# Shaping a nanobody against a helical site on pyridoxamine 5'-phosphate oxidase

The target is pyridoxamine 5'-phosphate oxidase from Vibrio, or possibly one domain of it: MSFNLAELAAEEKNRIELDKQAAFLVWKLKQGKAGPEELTKYISSIRSADEQTWFEQCVEKYKRVMGVM

The starting binder is a 124-residue nanobody (VHH): QVQLVESGGGLVQAGGSLRLSCAASGRTSSIRTMGWFRQAPGKEREFVAAIIWIGGDTYYADSVKGRFTISRDNAKNTVYLQMNSLKPEDTAVYYCAATQYYAFGLIPELEYYWGQGTQVTVSS

This is the structural model for those sequences.
């Protein structure tokens, strides 16, 4: 089990990208430009369980921020 | 509480350049993204450029790509917008903005801290 700075930076960049995608998808839901199936499809494309959990947390955050229930 | 102070606006001939600065102060530890919006008279405010604080990734509106460059100075909590090849269409009040979210610029519902704005006027 080893850590290195390049691996940690890549993991952080992946999480940032997932946060941005969550915001964009929730915004599309609010605008009526996407249905809930787009979220389900995107989640199923995420290979890491930790990243799936993070993405779902980001989606819930943005639903609250944008008033999408 | 976050305070943003812009500077560097002014009058410039088409084809010229200006450099805008925005200094952030107060409780800045929650800021994740800083950037710029602009608003011309009678138009809606539009996204210009943003920089993600961690990692320094940048992104731009299509209308300014290749002409504008956003950068930062972490030691001073300051972002810069270098504006080259200016056009009369770039005339607007430029607002510095900061947010705790990474998705700066594309989602108008996100909460932002705002600066006072600085006027940029590009004459033909």
């Amino acid at each position: 089990m080893s850590f290195n700075l390049a691996e940690l930076a890549a993991e952080e960049k992946n999480r940032i990208e997932l946060d941005k995608q969550a915001a964009f998808l929730v915004w599309k839901l609010k605008q009526g430009k996407a249905g809930p199936e787009e979220l389900t499809k995107y989640i199923s494309s995420i290979r890491s369980a930790d990243e799936q959990t993070w993405f779902e947390q980001c989606v819930e955050k943005y639903k609250r921020v944008m008033g999408v229930m | 509480q976050v305070q943003l102070v812009e500077s560097g606006g002014g009058l410039v001939q088409a084809g010229g350049s200006l450099r805008l600065s925005c200094a952030a102060s107060g409780r800045t530890s929650s800021i994740r993204t800083m950037g710029w919006f602009r608003q011309a008279p009678g138009k809606e405010r539009e996204f210009v450029a943003a920089i993600i604080w961690i990692g320094g990734d940048t992104y731009y509106a299509d209308s300014v790509k290749g002409r504008f460059t956003i950068s930062r100075d972490n030691a001073k909590n300051t972002v810069y917008l270098q504006m080259n090849s200016l056009k009369p269409e770039d005339t607007a009040v430029y607002y510095c903005a900061a947010t705790q979210y990474y998705a700066f610029g594309l989602i108008p519902e996100l909460e932002y801290y705002w600066g006072q704005g600085t006027q940029v006027t590009v004459s033909s």

The site lies on the target's helices. It combines nonpolar and aromatic residues (Ile16, Ala23, Phe24, Trp27, Tyr62, Val65, Met66) with charged ones such as Lys13, Asp19 and Lys20. The nanobody meets it mainly through its CDR3 loop, with help from CDR2. Residues are numbered sequentially along each chain, not by an antibody scheme.

All structures and binding outcomes here are computed predictions, and none is measured. Each trial mutates the template, the best design so far, and is compared with it.

## CDR2 and CDR3 on the helices

Trial 1 puts threonine in place of Ile107 and tryptophan in place of Glu109. Predicted affinity declines, and the variant cannot be placed reliably on the target. In the template, Ile107 rests on the target's Ala23, Trp27 and Met66, while Glu109 hydrogen-bonds to Trp27 and forms a salt bridge with Lys30. Threonine offers less nonpolar surface and tryptophan has no charge, so either could be responsible.

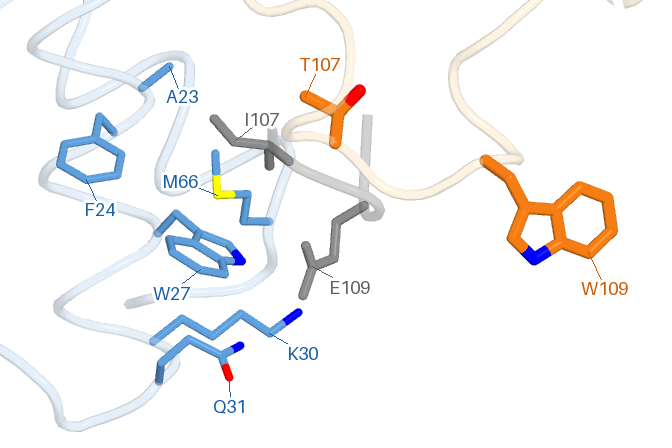
Thr107 and Trp109 are laid onto the template's pose near the target's Trp27, Lys30 and Met66, with old side chains gray, new ones orange and target residues blue. Each close-up shows one of several predicted models, with close polar atoms joined by dashes; the text goes by what most predictions agree on, which may be fewer bonds.

Trial 2 has lysine in place of Ile52 and histidine in place of Tyr59, both in CDR2. Modelled binding drops, with no dependable pose. The template's Ile52 lies against the target's Ile16, and Tyr59 only grazes Lys20. A positive charge may be unwelcome beside that isoleucine and lysine, though the two mutations cannot be separated.

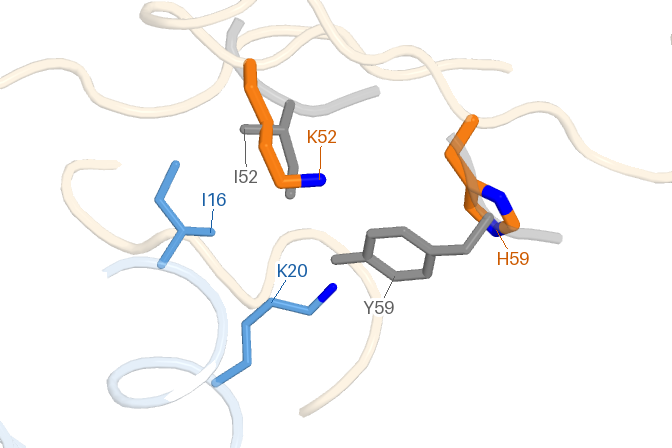
Lys52 and His59 are shown with the target's Ile16 and Lys20.

Trial 3 places leucine in place of Tyr102. The predicted interaction loses strength, and the pose becomes uncertain. Tyr102 spans the target's Ile16, Asp19 and Lys20. Since this mutation stands alone, it suggests that being hydrophobic is not enough here: leucine lacks the broad ring and polar tip that suit such a mixed surface.

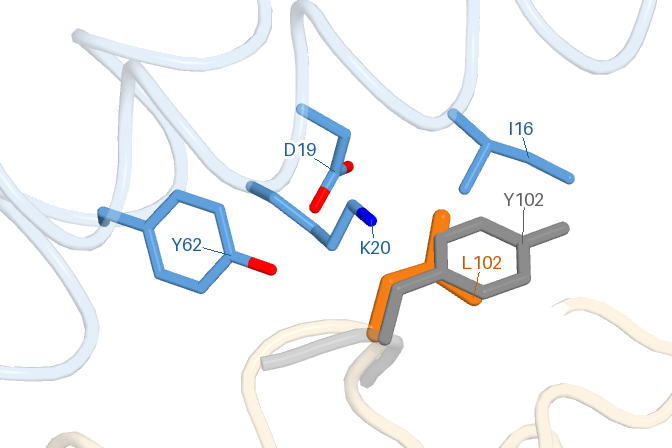
Leucine in place of Tyr102 is shown with the target's Ile16, Asp19, Lys20 and Tyr62.

Trial 4 combines valine in place of Ile52, aspartate in place of Tyr102 and asparagine in place of Leu110. The variant is computed to be a weaker binder and finds no convincing placement. Each mutation removes nonpolar surface from a contact, including that of Leu110 with the target's Tyr62. Asp102 might also repel the target's Asp19.

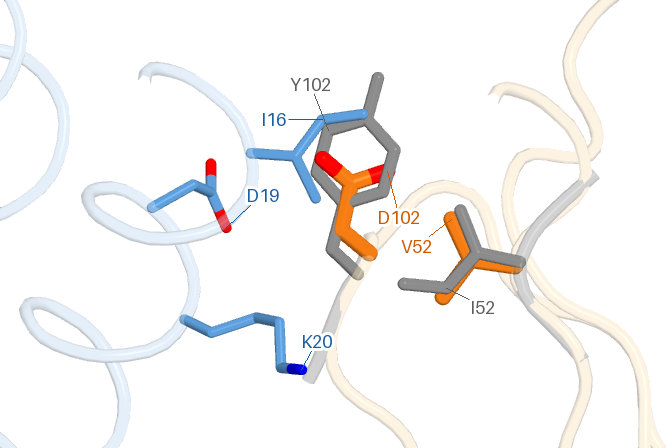
Asp102 and Val52 are laid onto the template's pose beside the target's Ile16, Asp19 and Lys20.

Trial 5 introduces tyrosine in place of Ile52, tyrosine in place of Asp57 and lysine in place of Ala103. In the model, the complex looks weaker and its geometry is unresolved. The template's Asp57 brushes the target's Lys13, and Ala103 brushes Lys20 and Ala23. All three replacements are larger, so crowding is plausible, as is repulsion between Lys103 and the target's Lys20.

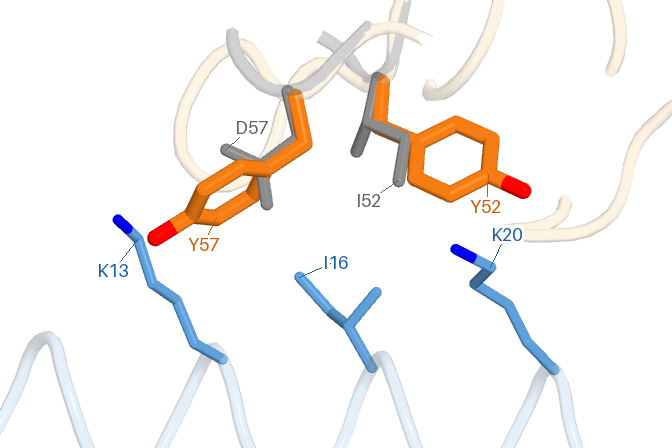
Tyr57 and Tyr52 are laid onto the template's pose near the target's Lys13, Ile16 and Lys20.

Trial 6 has glycine in place of Tyr59. The mutation seems not to matter for predicted binding. The tyrosine's faint touch on the target's Lys20 disappears, and glycine makes no lasting contact, so the ring apparently contributes little in this pose. The template keeps Tyr59.

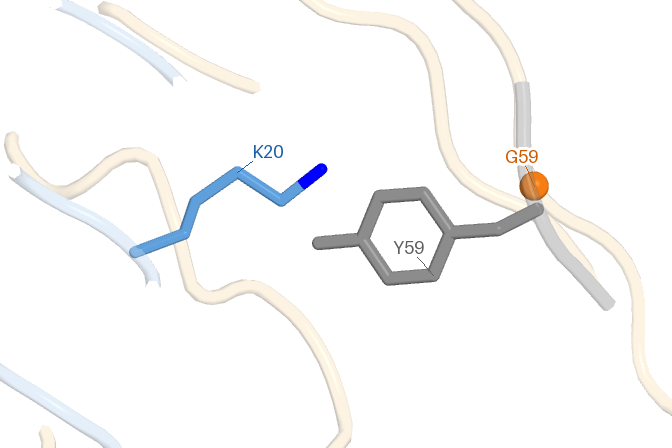
Glycine in place of Tyr59 is shown with the target's Lys20.

Trial 7 puts aspartate in place of Tyr101, methionine in place of Ile107 and isoleucine in place of Leu110. Predicted affinity falls, and no trustworthy pose emerges. Tyr101 normally covers the target's Tyr62 and Val65, where a small charged group would be a poor substitute. The other mutations preserve hydrophobicity but alter shape at existing contacts, and may share the blame.

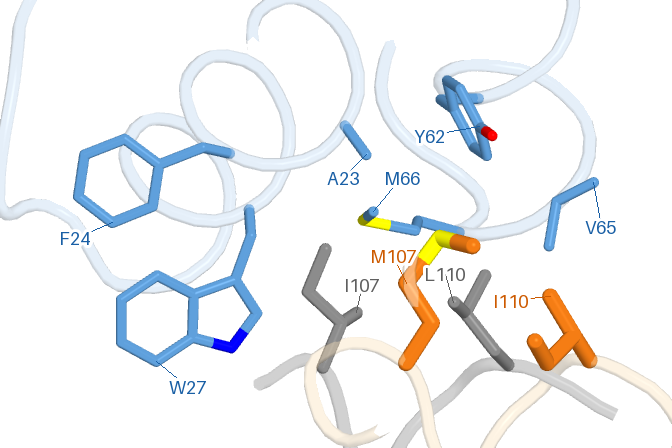
Met107 and Ile110 are shown with target residues including Trp27, Tyr62, Val65 and Met66.

## CDR1, beside the interface

Trial 8 has lysine in place of Arg32. Modelled binding rises. Both residues are positively charged and neither holds a steady contact with the target, so the contacts do not explain the gain. Lys32 joins the template.

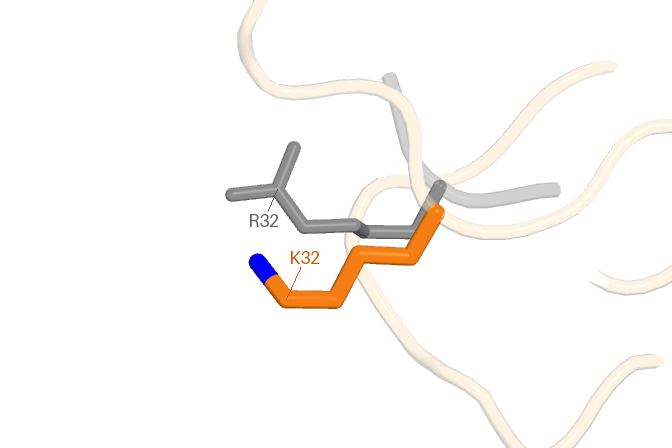
Lysine in place of Arg32 is shown, with no target residue close enough to draw.

## The surfaces around the target's Ile16 and Tyr62

Trial 9 combines isoleucine in place of Gly55, phenylalanine in place of Tyr101 and leucine in place of Ile107. The predicted interaction gains a great deal of strength, and the pose shifts. Gly55 only skims the target's Leu5 and Leu8, whereas Ile55 settles on Ile16. Phe101 retains the target's Tyr62 and Val65 and adds Lys61. Position 107 leaves the target's Phe24, Trp27 and Met66 for Tyr62.

Unchanged residues find new partners too. The binder's Leu106 now meets Phe24 and Trp27, and its Ala103 meets Tyr62. The Glu109 salt bridge is lost, as are the contacts of Tyr102 with the target's Lys20 and of Leu110 with its Tyr62. The new nonpolar packing appears to outweigh these losses, although this trial cannot credit any single mutation. All three enter the template.

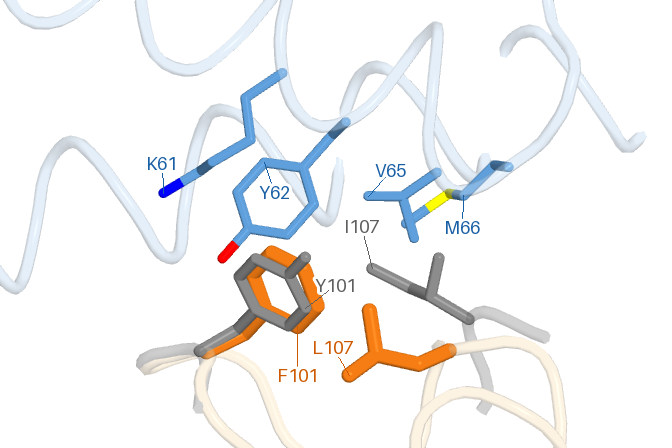
Leu107 and Phe101 are shown with the target's Lys61, Tyr62, Val65 and Met66, with the earlier binder laid onto the new pose.

Trial 10 introduces leucine in place of Tyr59, serine in place of Leu107 and arginine in place of Glu111. The variant is computed to be a far weaker binder, without a reliable pose. In the template these positions now rest on the target's Lys20, Tyr62 and Val65, respectively. Serine probably cannot replace leucine against an aromatic ring, but the lost tyrosine and the reversed charge may also count.

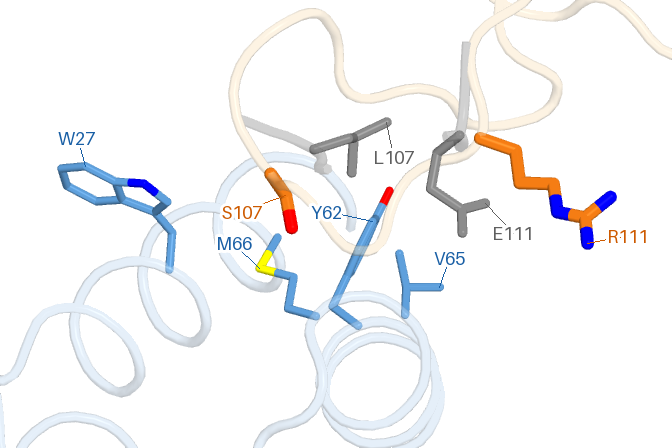
Ser107 and Arg111 are laid onto the template's pose near the target's Trp27, Tyr62, Val65 and Met66.

Trial 11 has phenylalanine in place of Ile52. The modelled complex looks much weaker. Yet Phe52 keeps the contact with the target's Ile16 and adds Lys20, while the binder's Ile55 gains Lys13. These contacts do not explain the decline. The ring may fit awkwardly, and a residue that touches more of the target does not necessarily improve the design.

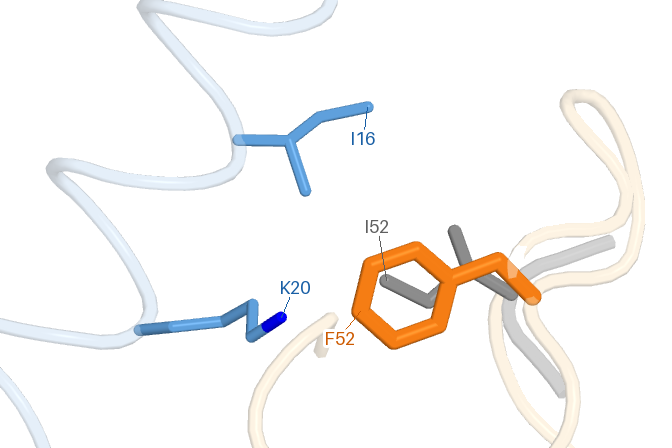
Phenylalanine in place of Ile52 is shown with the target's Ile16 and Lys20.

Trial 12 puts proline in place of Phe101 and phenylalanine in place of Pro108. The pair seems to hurt predicted binding severely, leaving the pose in doubt. In the template, Phe101 covers the target's Lys61, Tyr62 and Val65, and Pro108 lies on Val65 and Met66. Proline restricts the backbone, so moving it could reshape CDR3 as well as disturb both contacts.

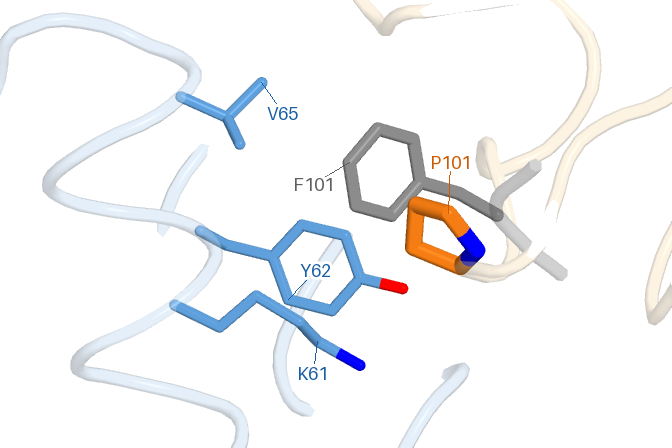
Proline in place of Phe101 is shown with the target's Lys61, Tyr62 and Val65.

## CDR3 across the target's Trp27 and Tyr62

Trial 13 has serine in place of Leu106. Predicted affinity declines. Leucine reaches the target's Phe24 and Trp27, while serine retains only Trp27. A small polar side chain presumably covers too little of this hydrophobic patch.

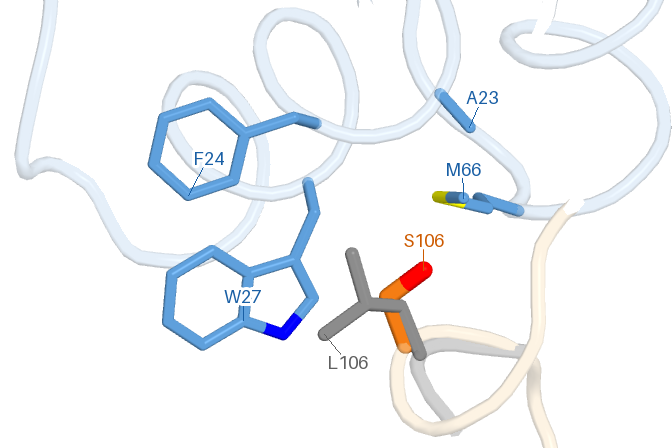
Serine in place of Leu106 is shown with the target's Ala23, Phe24, Trp27 and Met66.

Trial 14 restores isoleucine in place of Leu107. Modelled binding drops. The side chain leaves the target's Tyr62 and returns to Ala23, Trp27 and Met66. The binder's Phe101 loses Lys61, its Ala103 loses Tyr62, and its Leu106 trades Phe24 for Lys20. New contacts from Ile55 to the target's Glu12 and Lys13 do not compensate.

This reversal isolates one mutation from trial 9 and shows that Leu107 contributes in this template. Leucine and isoleucine are isomers, so the position of the branch probably influences how the whole loop sits.

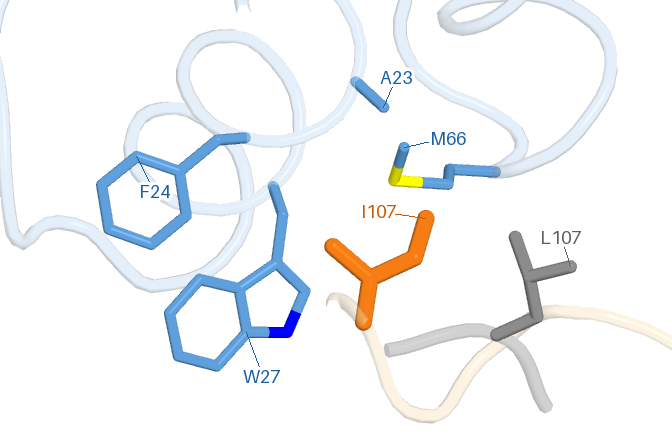
Isoleucine in place of Leu107 is shown with the target's Ala23, Phe24, Trp27 and Met66, with the template laid onto the new pose.

Trial 15 combines threonine in place of Ile31 and isoleucine in place of Leu106. The predicted interaction gains strength. Position 31, in CDR1, has no steady target contact before or after. Ile106 gives up the target's Phe24, keeps Trp27 and adds Ala23 and Met66, occupying the patch that Ile107 holds in the starting design. That fit is a plausible cause, but an indirect effect of Thr31 cannot be excluded. Both mutations enter the template.

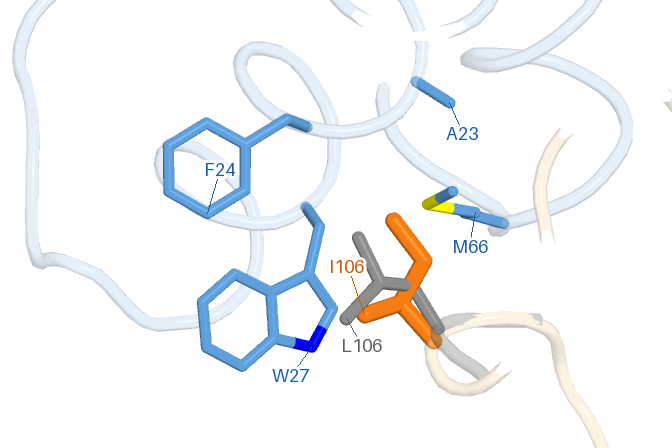
Isoleucine in place of Leu106 is shown with the target's Ala23, Phe24, Trp27 and Met66.

Trial 16 has leucine in place of Phe101. The variant is computed to be a comparable binder. Leucine reaches the same target residues, Lys61, Tyr62 and Val65, which suggests that nonpolar bulk is sufficient here without a ring. The template keeps Phe101.

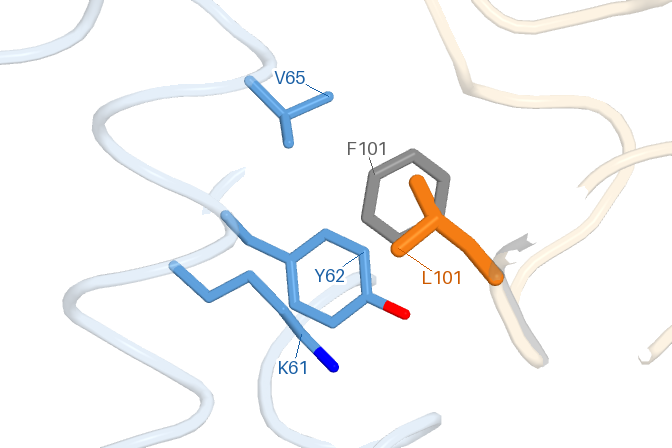
Leucine in place of Phe101 is shown with the target's Lys61, Tyr62 and Val65.

## The assembled interface

The best design overall comes from trial 15: QVQLVESGGGLVQAGGSLRLSCAASGRTSSTKTMGWFRQAPGKEREFVAAIIWIIGDTYYADSVKGRFTISRDNAKNTVYLQMNSLKPEDTAVYYCAATQFYAFGILPELEYYWGQGTQVTVSS

It differs from the start at Thr31, Lys32, Ile55, Phe101, Ile106 and Leu107. It is predicted to bind far better than the starting nanobody, and its interface is modelled with confidence.

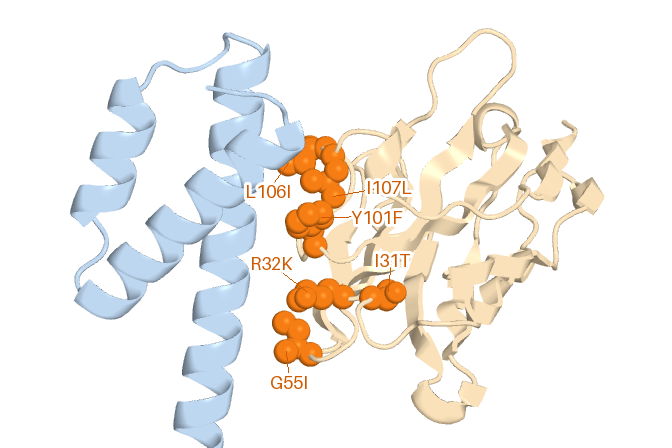
The final complex is shown with the target pale blue, the binder pale orange and the side chains that differ from the start as orange spheres.

## What the target asks of a binder

The predictions favor a CDR3 that presents well-shaped nonpolar side chains to two neighboring patches. Ile106 covers the target's Ala23, Trp27 and Met66. Phe101, Ala103, Leu107 and Pro108 cover the surface around its Tyr62 and Val65. Position 101 accepts phenylalanine or leucine, whereas position 107 prefers leucine to isoleucine. At position 102, tyrosine is favored over leucine against the target's Ile16 and Asp19.

In CDR2, the favored design places Ile54 and Ile55 on the target's Ile16, and Ile52 and Tyr59 on its Lys20. The binder's Asp57 forms a salt bridge with Lys13, though it also sits near the like charge of the target's Glu17. The starting salt bridge to Lys30 appears dispensable once the pose shifts.

The predictions argue against phenylalanine at position 52 and serine at 106. More tentatively, since these mutations come only in combinations, they disfavor small polar or charged residues at 101, 102 and 107, and relocating the CDR3 proline.